# Fitting an antibody to a Ferrovum DUF5610 protein

A histidine offers a hydrogen-bonding partner amid the glycines, alanines and leucines of a largely helical site on the DUF5610 domain-containing protein from Ferrovum. The binder is an antibody Fv with a heavy chain (HC) and a light chain (LC). All structures and outcomes here are computed predictions, not experimental measurements.

Target: MNSPRQYPEHEHLDAGLTHIQQALDQGHLAGGAARGLLYGLTETLGVLLGDPALPDQLRDGYQGLMDNARALQQRLNEH

Starting design: VH: EVQLVQSGAEVKKPGSSVKVSCKASGGNFRLYAISWVRQAPGQGLEWMGGIKIILGTTNYAQKFQGRVTITADESTSTAYMELSSLRSEDTAVYYCARIEFLLLFKPISWGQGTLVTVSS VL: NFMLTQPHSVSESPGKTVTISCTRSSGSIGDSFVYWYQQRPGSAPTTVIYRNDERPSGVPDRFSGSIDSSSNSASLTISGLKTEDEADYYCQSYESSFTIWVFGGGTKLTVL

A model of the two together, with the target as the first chain:
Amino acid sequence: MNSPRQYPEHEHLDAGLTHIQQALDQGHLAGGAARGLLYGLTETLGVLLGDPALPDQLRDGYQGLMDNARALQQRLNEH
Amino acid sequence: EVQLVQSGAEVKKPGSSVKVSCKASGGNFRLYAISWVRQAPGQGLEWMGGIKIILGTTNYAQKFQGRVTITADESTSTAYMELSSLRSEDTAVYYCARIEFLLLFKPISWGQGTLVTVSS
Amino acid sequence: NFMLTQPHSVSESPGKTVTISCTRSSGSIGDSFVYWYQQRPGSAPTTVIYRNDERPSGVPDRFSGSIDSSSNSASLTISGLKTEDEADYYCQSYESSFTIWVFGGGTKLTVL
């Protein structure tokens, strides 16, 4: 029997998205580098959302983060 | 602050293997990428490979492809690097380094290093 | 893949300012974050700059980092040099979403 799987706090991942956006706004991060970071974030969220053991109470928060990350990806791709 | 504590120094014969451990404390281990970097005497830092813990994906520098295996154990917050078919030129200090996978909050933390000596 | 090129050595007197360059061979310096490490003899590296220009807690504000797109390079600047700053300094960046790490060759800083 394996130890219970730990899930990262939604706020930790949300802070990550916020830092990417702030770095873009400050000119400290090129759009190409931001796209790479966003792919990593959405890949992580995809693994978490695809976990059948993921508690339902975390699912809405992670889905919201996924939606926000994809919206930022969309904005970067339009320019 | 995240601490990375590595296993102790080893003396190995040519042709054998070595497995170095790197235990992380603090932070969220699943969000780490762990890189392994070595430094031969008097030389610079050389990247060997790394693992993204939550994704389970590994990547190796071409020089070490086929000889290095990097793994992680989430239950013990420990990463491992195994180097096989050791030669005298593999004598080096081996470091683990932790980066938050998304590069978002914390600077890279380094382990204390593990001296591996390969001699006949 | 790209290379990061650093000068082999730099030297300067205590109290003065030194700048160590880190030039990227292909792609843009802004495509990924640049990190700087200090390594004293016999010790593990420690991070002095992360994400181009940010200092970890405990690193003096006389250490600063920058990037310059026109020269495709990063710089570590140390002002008010102290003898304890004598060390090797490495820049590092990455490609493929942090998958592949690239180190500069290192710069030996001598404080005379």
């Amino acid at each position: 029997m394996n130890s219970p799987r730990q899930y990262p706090e939604h706020e930790h991942l949300d802070a990550g998205l916020t830092h990417i956006q702030q770095a873009l706004d400050q000119g400290h991060l090129a759009g190409g580098a931001a796209r790479g970071l966003l792919y990593g974030l959405t890949e992580t969220l995809g693994v978490l959302l695809g976990d059948p053991a993921l508690p339902d109470q975390l699912r809405d928060g992670y889905q919201g983060l996924m939606d926000n990350a994809r919206a930022l990806q969309q904005r970067l791709n339009e320019h | 602050e995240v601490q990375l504590v590595q296993s102790g120094a080893e003396v190995k014969k040519p042709g054998s293997s070595v497995k170095v451990s790197c235990k992380a404390s603090g932070g969220n281990f699943r969000l780490y990428a762990i890189s392994w970097v070595r430094q031969a005497p008097g030389q610079g830092l050389e990247w060997m490979g790394g693992i993204k813990i939550i994704l389970g994906t590994t990547n190796y520098a071409q020089k070490f492809q086929g000889r290095v295996t990097i793994t992680a154990d989430e239950s013990t917050s420990t990463a491992y690097m195994e180097l096989s078919s050791l030669r005298s030129e593999d004598t080096a200090v081996y470091y683990c380094a932790r980066i938050e996978f998304l590069l978002l909050f914390k600077p890279i933390s380094w382990g204390q290093g593990t001296l591996v000596t390969v001699s006949s | 893949n790209f290379m990061l090129t650093q000068p082999h050595s730099v030297s300067e007197s205590p109290g003065k300012t030194v700048t160590i360059s880190c030039t990227r061979s292909s792609g843009s310096i802004g495509d990924s974050f640049v990190y700087w490490y200090q390594q004293r003899p016999g010790s593990a590296p420690t991070t002095v700059i992360y994400r181009n220009d940010e200092r970890p807690s405990g690193v003096p504000d006389r250490f600063s980092g920058s990037i310059d797109s026109s020269s495709n390079s990063a710089s570590l600047t140390i002002s008010g040099l102290k003898t304890e700053d004598e060390a090797d300094y490495y820049c590092q960046s990455y490609e493929s979403s942090f998958t592949i790490w690239v180190f500069g060759g290192g710069t030996k800083l001598t404080v005379l």

Numbering is sequential along each chain. Binder residues carry HC or LC, and residues without a prefix belong to the target.

At the start, that histidine, His12, forms a hydrogen bond with HC Glu100. HC Ile54 rests against Thr44 and Leu48, HC Arg30 meets the loop at Arg5 and Gln6, and LC Phe33 covers Leu29 and Leu37. Each trial alters the working design, the best so far, and is compared with it. Only mutations described as kept carry forward.

## Around His19 and Pro8

Q: What does LC Arg51Gly do in CDR-L2?

A: The predicted effect is positive, and the mutation is kept. The arginine only grazes His19, and glycine has no stable target contact. HC Phe105 also loses Gly16, and LC Phe98 loses Leu37. These losses do not explain the gain, though shedding a large, little-used charged side chain may help.

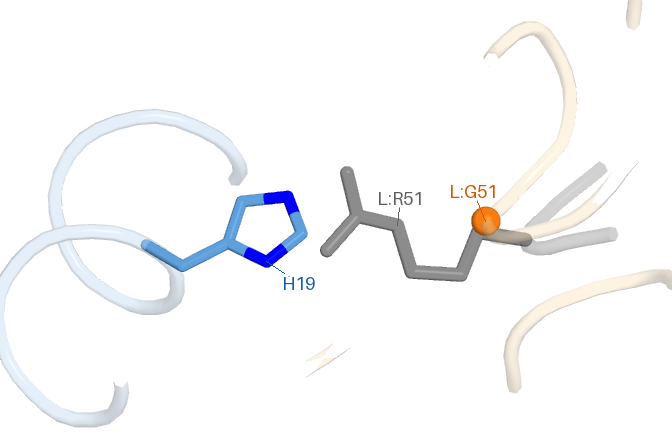
LC Arg51Gly beside His19, with the old side chain gray, the new residue orange and the target blue. In every panel, a dashed line is a polar contact in that particular model; the discussion ignores those that don't recur across predictions.

Q: How does HC Asn28Asp in CDR-H1 fare with LC Ser96Asn in CDR-L3?

A: The pair is disfavored by the calculation. HC Asp28 brushes Pro8 as asparagine does, while LC Asn96 gives up a faint contact with Gly36. An unpaired charge beside proline may be costly, but this trial cannot separate the mutations.

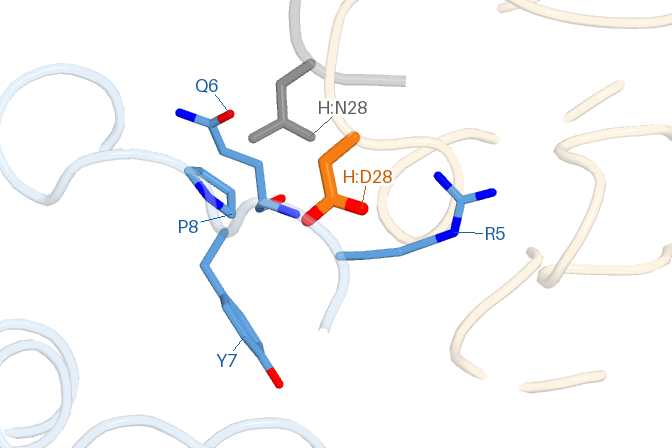
HC Asn28Asp near Arg5, Gln6, Tyr7 and Pro8.

## The helical face

Q: What follows from HC Ile54Leu in CDR-H2 with LC Asp31Arg in CDR-L1?

A: A large predicted loss. Beforehand, HC Ile54 lies against Thr44 and Leu48, and LC Asp31 skims Ala30 and Ala33. The variant cannot be placed reliably, so the cause could be the altered branching, the charge reversal or both.

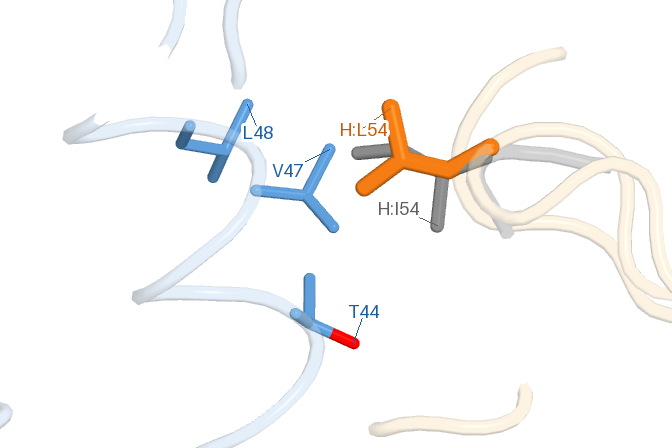
HC Ile54Leu with Thr44, Val47 and Leu48.

Q: What about HC Leu31Asn in CDR-H1 with HC Leu104Asn in CDR-H3?

A: This variant is predicted to bind more weakly. HC Leu31 nestles against Pro8 and Leu13, whereas asparagine only brushes Pro8 and His12. HC residue 104 trades a glancing contact with Ala15 for packing against Leu37, while LC Phe33 gains Ala33 and LC Phe98 gains Leu37. The lost hydrophobic surface may outweigh these additions.

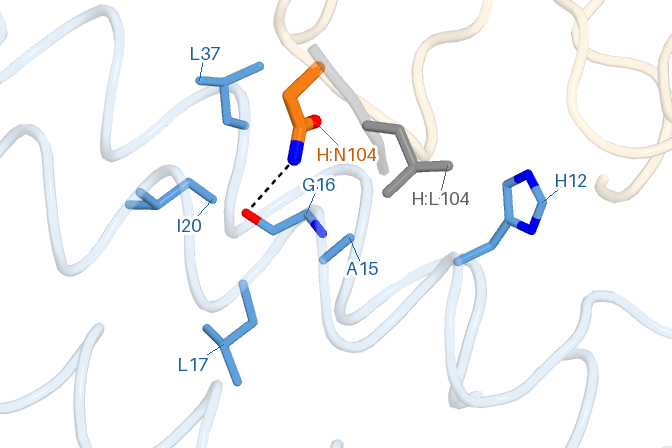
HC Leu104Asn among His12, Ala15, Gly16 and Leu37.

Q: And HC Asn28Asp with HC Leu104Gln?

A: The predicted effect is negative. HC Gln104 reaches Leu37 instead of grazing Ala15, HC Asp28 stays at the edge of Pro8, and HC Arg30 loses its packing with Arg5. Both amides tried at HC 104 accompany losses, but neither is tested alone.

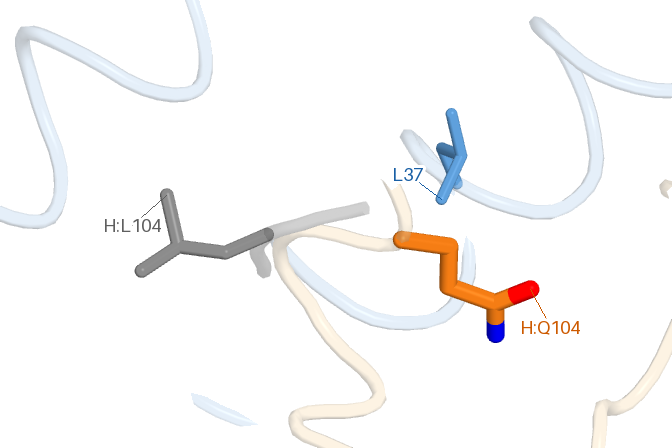
HC Leu104Gln near Leu37, with the old binder laid onto the new pose.

## The light-chain edge and His12

Q: What happens with LC Glu95Gly in CDR-L3?

A: The prediction is essentially unchanged. Neither residue holds a target contact, which may explain the tolerance. LC Phe98 picks up Ala33 and Leu37 without evident benefit.

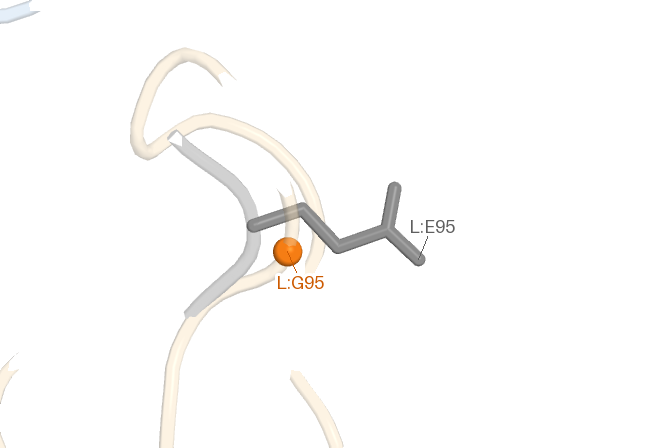
LC Glu95Gly, with no target residue close enough to draw.

Q: How does HC Glu100Asn in CDR-H3 fare with LC Asp31Ser?

A: The calculation strongly disfavors them. The working design has HC Glu100 bonded to His12 and LC Asp31 lightly touching Ala30 and Ala33, while the variant has no dependable pose. Asparagine, shorter and neutral, may be unable to replace the carboxylate, although the LC mutation could contribute.

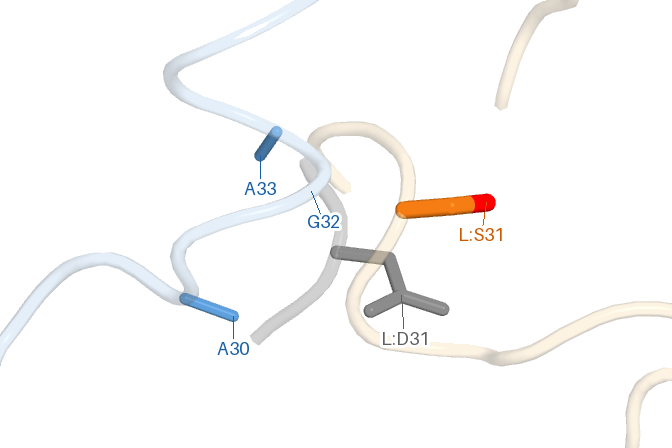
LC Asp31Ser near Ala30, Gly32 and Ala33.

Q: What does LC Ser96Asn do alone?

A: Its predicted effect is neutral. The faint Gly36 contact disappears, while HC Leu103 gains Ala15 and HC Phe105 gains Ala23. This suggests that the earlier paired loss comes from HC Asn28Asp or from the combination.

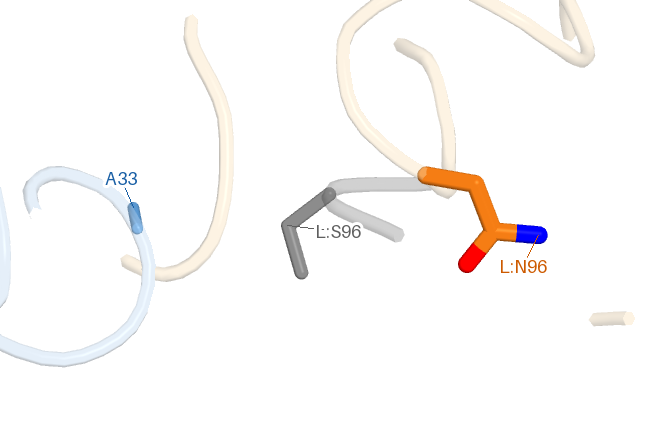
LC Ser96Asn beside Ala33.

## The target's N-terminal loop

Q: What is the effect of HC Arg30Lys in CDR-H1?

A: A predicted loss. Despite their like charges, the arginine lies against Arg5, and it hydrogen-bonds to the Gln6 backbone. Lysine merely skims Gln6, Tyr7 and Asp51. Elsewhere, HC Ile54 gains Val47 and LC Phe33 loses Leu29. Positive charge alone seems insufficient here.

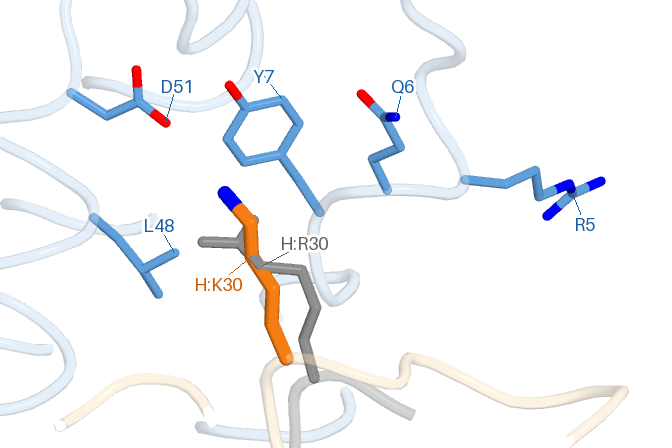
HC Arg30Lys with Arg5, Gln6, Tyr7, Leu48 and Asp51.

Q: And HC Arg30Tyr?

A: It too is disfavored by the calculation. Tyrosine retains the Arg5 packing and Gln6 hydrogen bond, and adds packing against Gln6 and Leu48. HC Glu74 forms a salt bridge with Arg5, and HC Ile54 gains Val47. The contacts do not explain this loss.

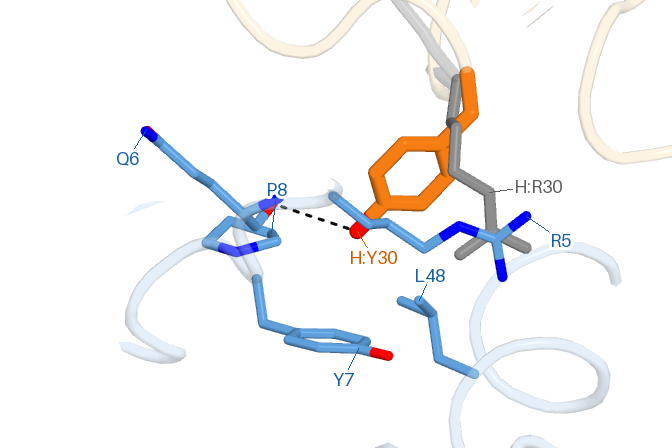
HC Arg30Tyr near Arg5, Gln6 and Leu48, with the old binder laid onto the new pose.

Q: What comes of HC Asn28Leu with HC Lys106Glu in CDR-H3?

A: The variant is predicted to bind more tightly, and both mutations are kept. Leucine settles against Pro8, which asparagine only brushes, plausibly because a nonpolar side chain suits the proline ring. HC 106 has no lasting target contact in either form, but its charge reversal may share the credit.

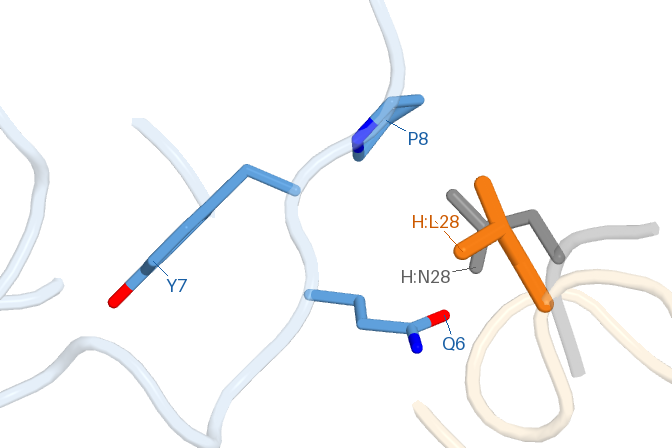
HC Asn28Leu with Gln6, Tyr7 and Pro8.

## Gly16 and the loop at Ala30

Q: What does HC Leu103Gly do in CDR-H3?

A: The predicted effect is negative. Leucine covers Gly16, whereas glycine makes no stable contact, and LC Phe98 gaining Leu37 does not compensate. A target glycine leaves room that a bulky partner can fill, and the mutation may also loosen the binder's loop.

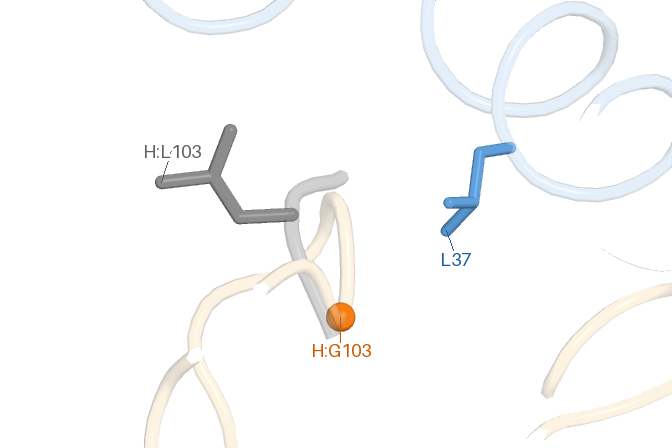
HC Leu103Gly and Leu37, with the old binder laid onto the new pose.

Q: How does LC Gly30Leu fare in CDR-L1?

A: The calculation finds little difference. The backbone-to-backbone hydrogen bond with Ala30 persists, leucine adds packing against His28, Leu29 and Ala30, and LC Ile67 reaches His28. More contact at this loop brings no predicted advantage.

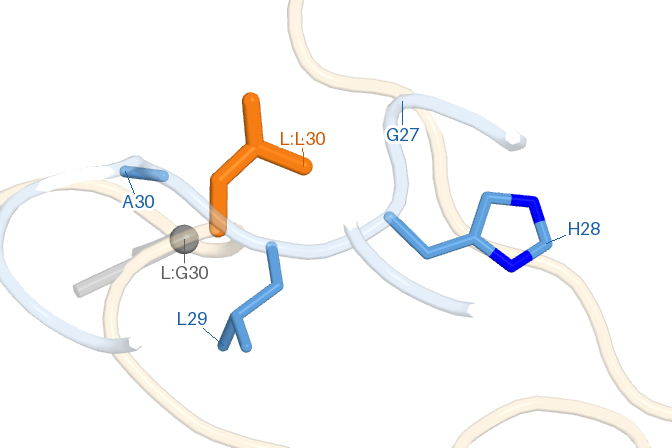
LC Gly30Leu along Gly27, His28, Leu29 and Ala30.

## His12 and the Leu37 to Leu48 helix

Q: What follows from HC Glu100Asn with HC Glu106Arg?

A: The pair is predicted to bind far more weakly. HC Asn100 loses both the hydrogen bond and the packing with His12, and HC 106 still has no stable contact. HC Leu102 exchanges Gly40 for Leu13, and LC Phe98 gains Leu37. Two large losses now share HC Glu100Asn, implicating it without isolating it.

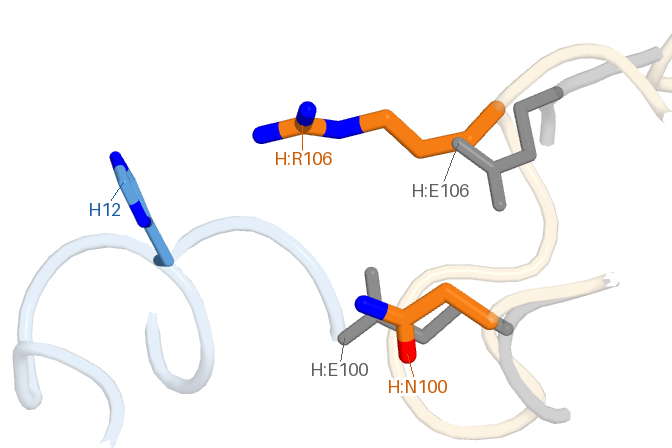
HC Glu100Asn and HC Glu106Arg with His12.

Q: What about HC Arg30His with HC Ile54Phe?

A: The predicted effect is strongly negative. The original residues hold Arg5 and Gln6, and Thr44 and Leu48, respectively, but no trustworthy pose emerges for the variant. Histidine may lack the reach, or phenylalanine may crowd the helix.

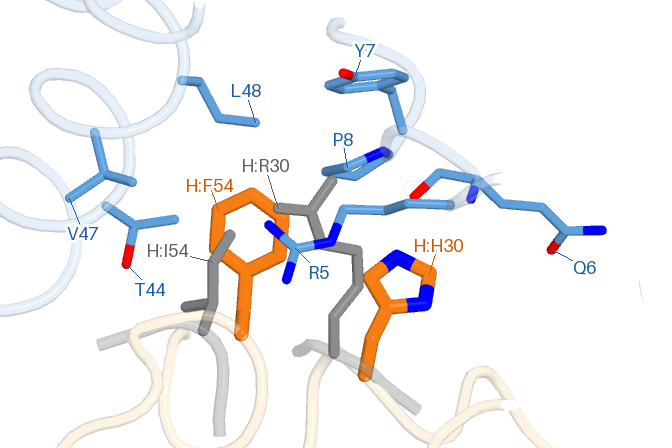
HC Arg30His and HC Ile54Phe with Arg5, Gln6, Thr44 and Leu48.

Q: How does HC Ala33Glu in CDR-H1 fare with LC Tyr94Trp in CDR-L3?

A: The calculation favors the pair, and both are kept. Neither position steadily touches the target before or after, yet HC Leu103 gains Ala15 and LC Phe98 gains Leu37. An indirect effect on loop shape is possible, but those contacts also appear in neutral trials, so the cause remains unclear.

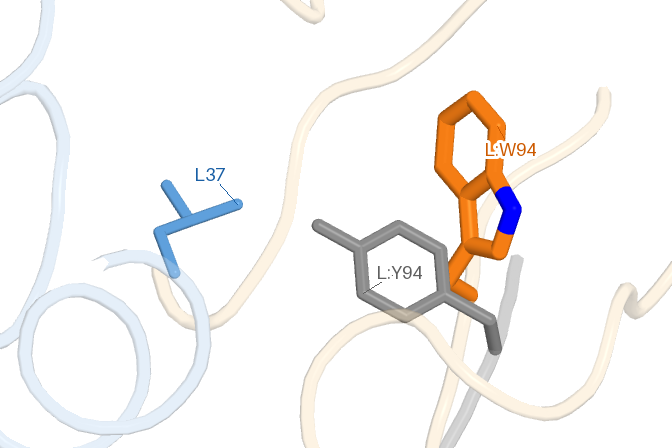
LC Tyr94Trp with Leu37.

Q: What happens with HC Leu31Ala and HC Glu100Pro?

A: They bring a predicted loss. Alanine gives up Pro8, and proline cannot supply the hydrogen bond to His12. The pose shifts: HC Leu28 gains Tyr7 and a backbone hydrogen bond with Gln6, and HC Phe101 meets Pro8, but HC Leu102 leaves Thr44 and HC Leu103 leaves Ala15. Either mutation could be responsible.

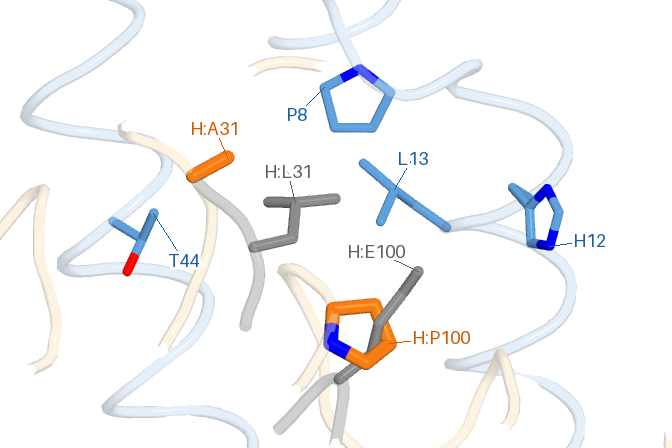
HC Leu31Ala and HC Glu100Pro with Pro8, His12, Leu13 and Thr44.

Q: What does HC Ile54Tyr do?

A: It is strongly disfavored by the calculation. Isoleucine fits against Thr44, Val47 and Leu48, while tyrosine only grazes Gly40, Thr44 and Val47. The binder shifts, breaking the HC Glu100 bond to His12 and parting HC Leu102 from Thr44. HC Leu28 trades Pro8 for Arg5 and Tyr7, and HC Arg30 meets Val47. The ring is probably a poor fit for this patch.

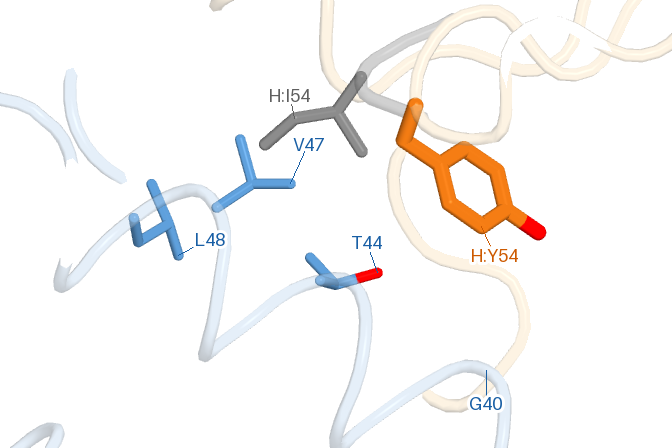
HC Ile54Tyr with Gly40, Thr44, Val47 and Leu48.

## The whole interface

The best design carries HC Asn28Leu, HC Ala33Glu, HC Lys106Glu, LC Arg51Gly and LC Tyr94Trp. It shows a large predicted gain over the start, with a confidently modelled interface.

Final design: VH: EVQLVQSGAEVKKPGSSVKVSCKASGGLFRLYEISWVRQAPGQGLEWMGGIKIILGTTNYAQKFQGRVTITADESTSTAYMELSSLRSEDTAVYYCARIEFLLLFEPISWGQGTLVTVSS VL: NFMLTQPHSVSESPGKTVTISCTRSSGSIGDSFVYWYQQRPGSAPTTVIYGNDERPSGVPDRFSGSIDSSSNSASLTISGLKTEDEADYYCQSWESSFTIWVFGGGTKLTVL

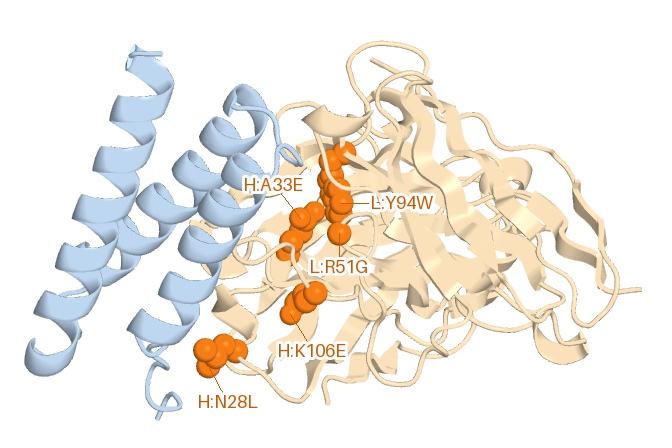
The final complex, with the target pale blue, the binder pale orange and side chains that differ from the start as orange spheres.

The predictions favor a mostly hydrophobic surface with a few well-placed hydrogen bonds. Those bonds run from glutamate at HC 100 to His12, from arginine at HC 30 to the Gln6 backbone, and from the LC 30 backbone to Ala30.

For packing, they favor isoleucine at HC 54 against Thr44, Val47 and Leu48, leucines at HC 28 and 31 around Pro8, and leucines at HC 102 to 104 across the helices. HC Leu55 rests on Glu43, while HC Phe105, LC Phe33 and LC Phe98 together cover His19, Leu29, Ala33 and Leu37.

Single mutations argue against tyrosine at HC 54, lysine or tyrosine at HC 30, and glycine at HC 103. Paired mutations argue, less directly, against replacing HC Glu100, other substitutions at HC 54, aspartate at HC 28, smaller or polar residues at HC 31, and amides at HC 104. Extra contacts alone do not ensure a predicted gain.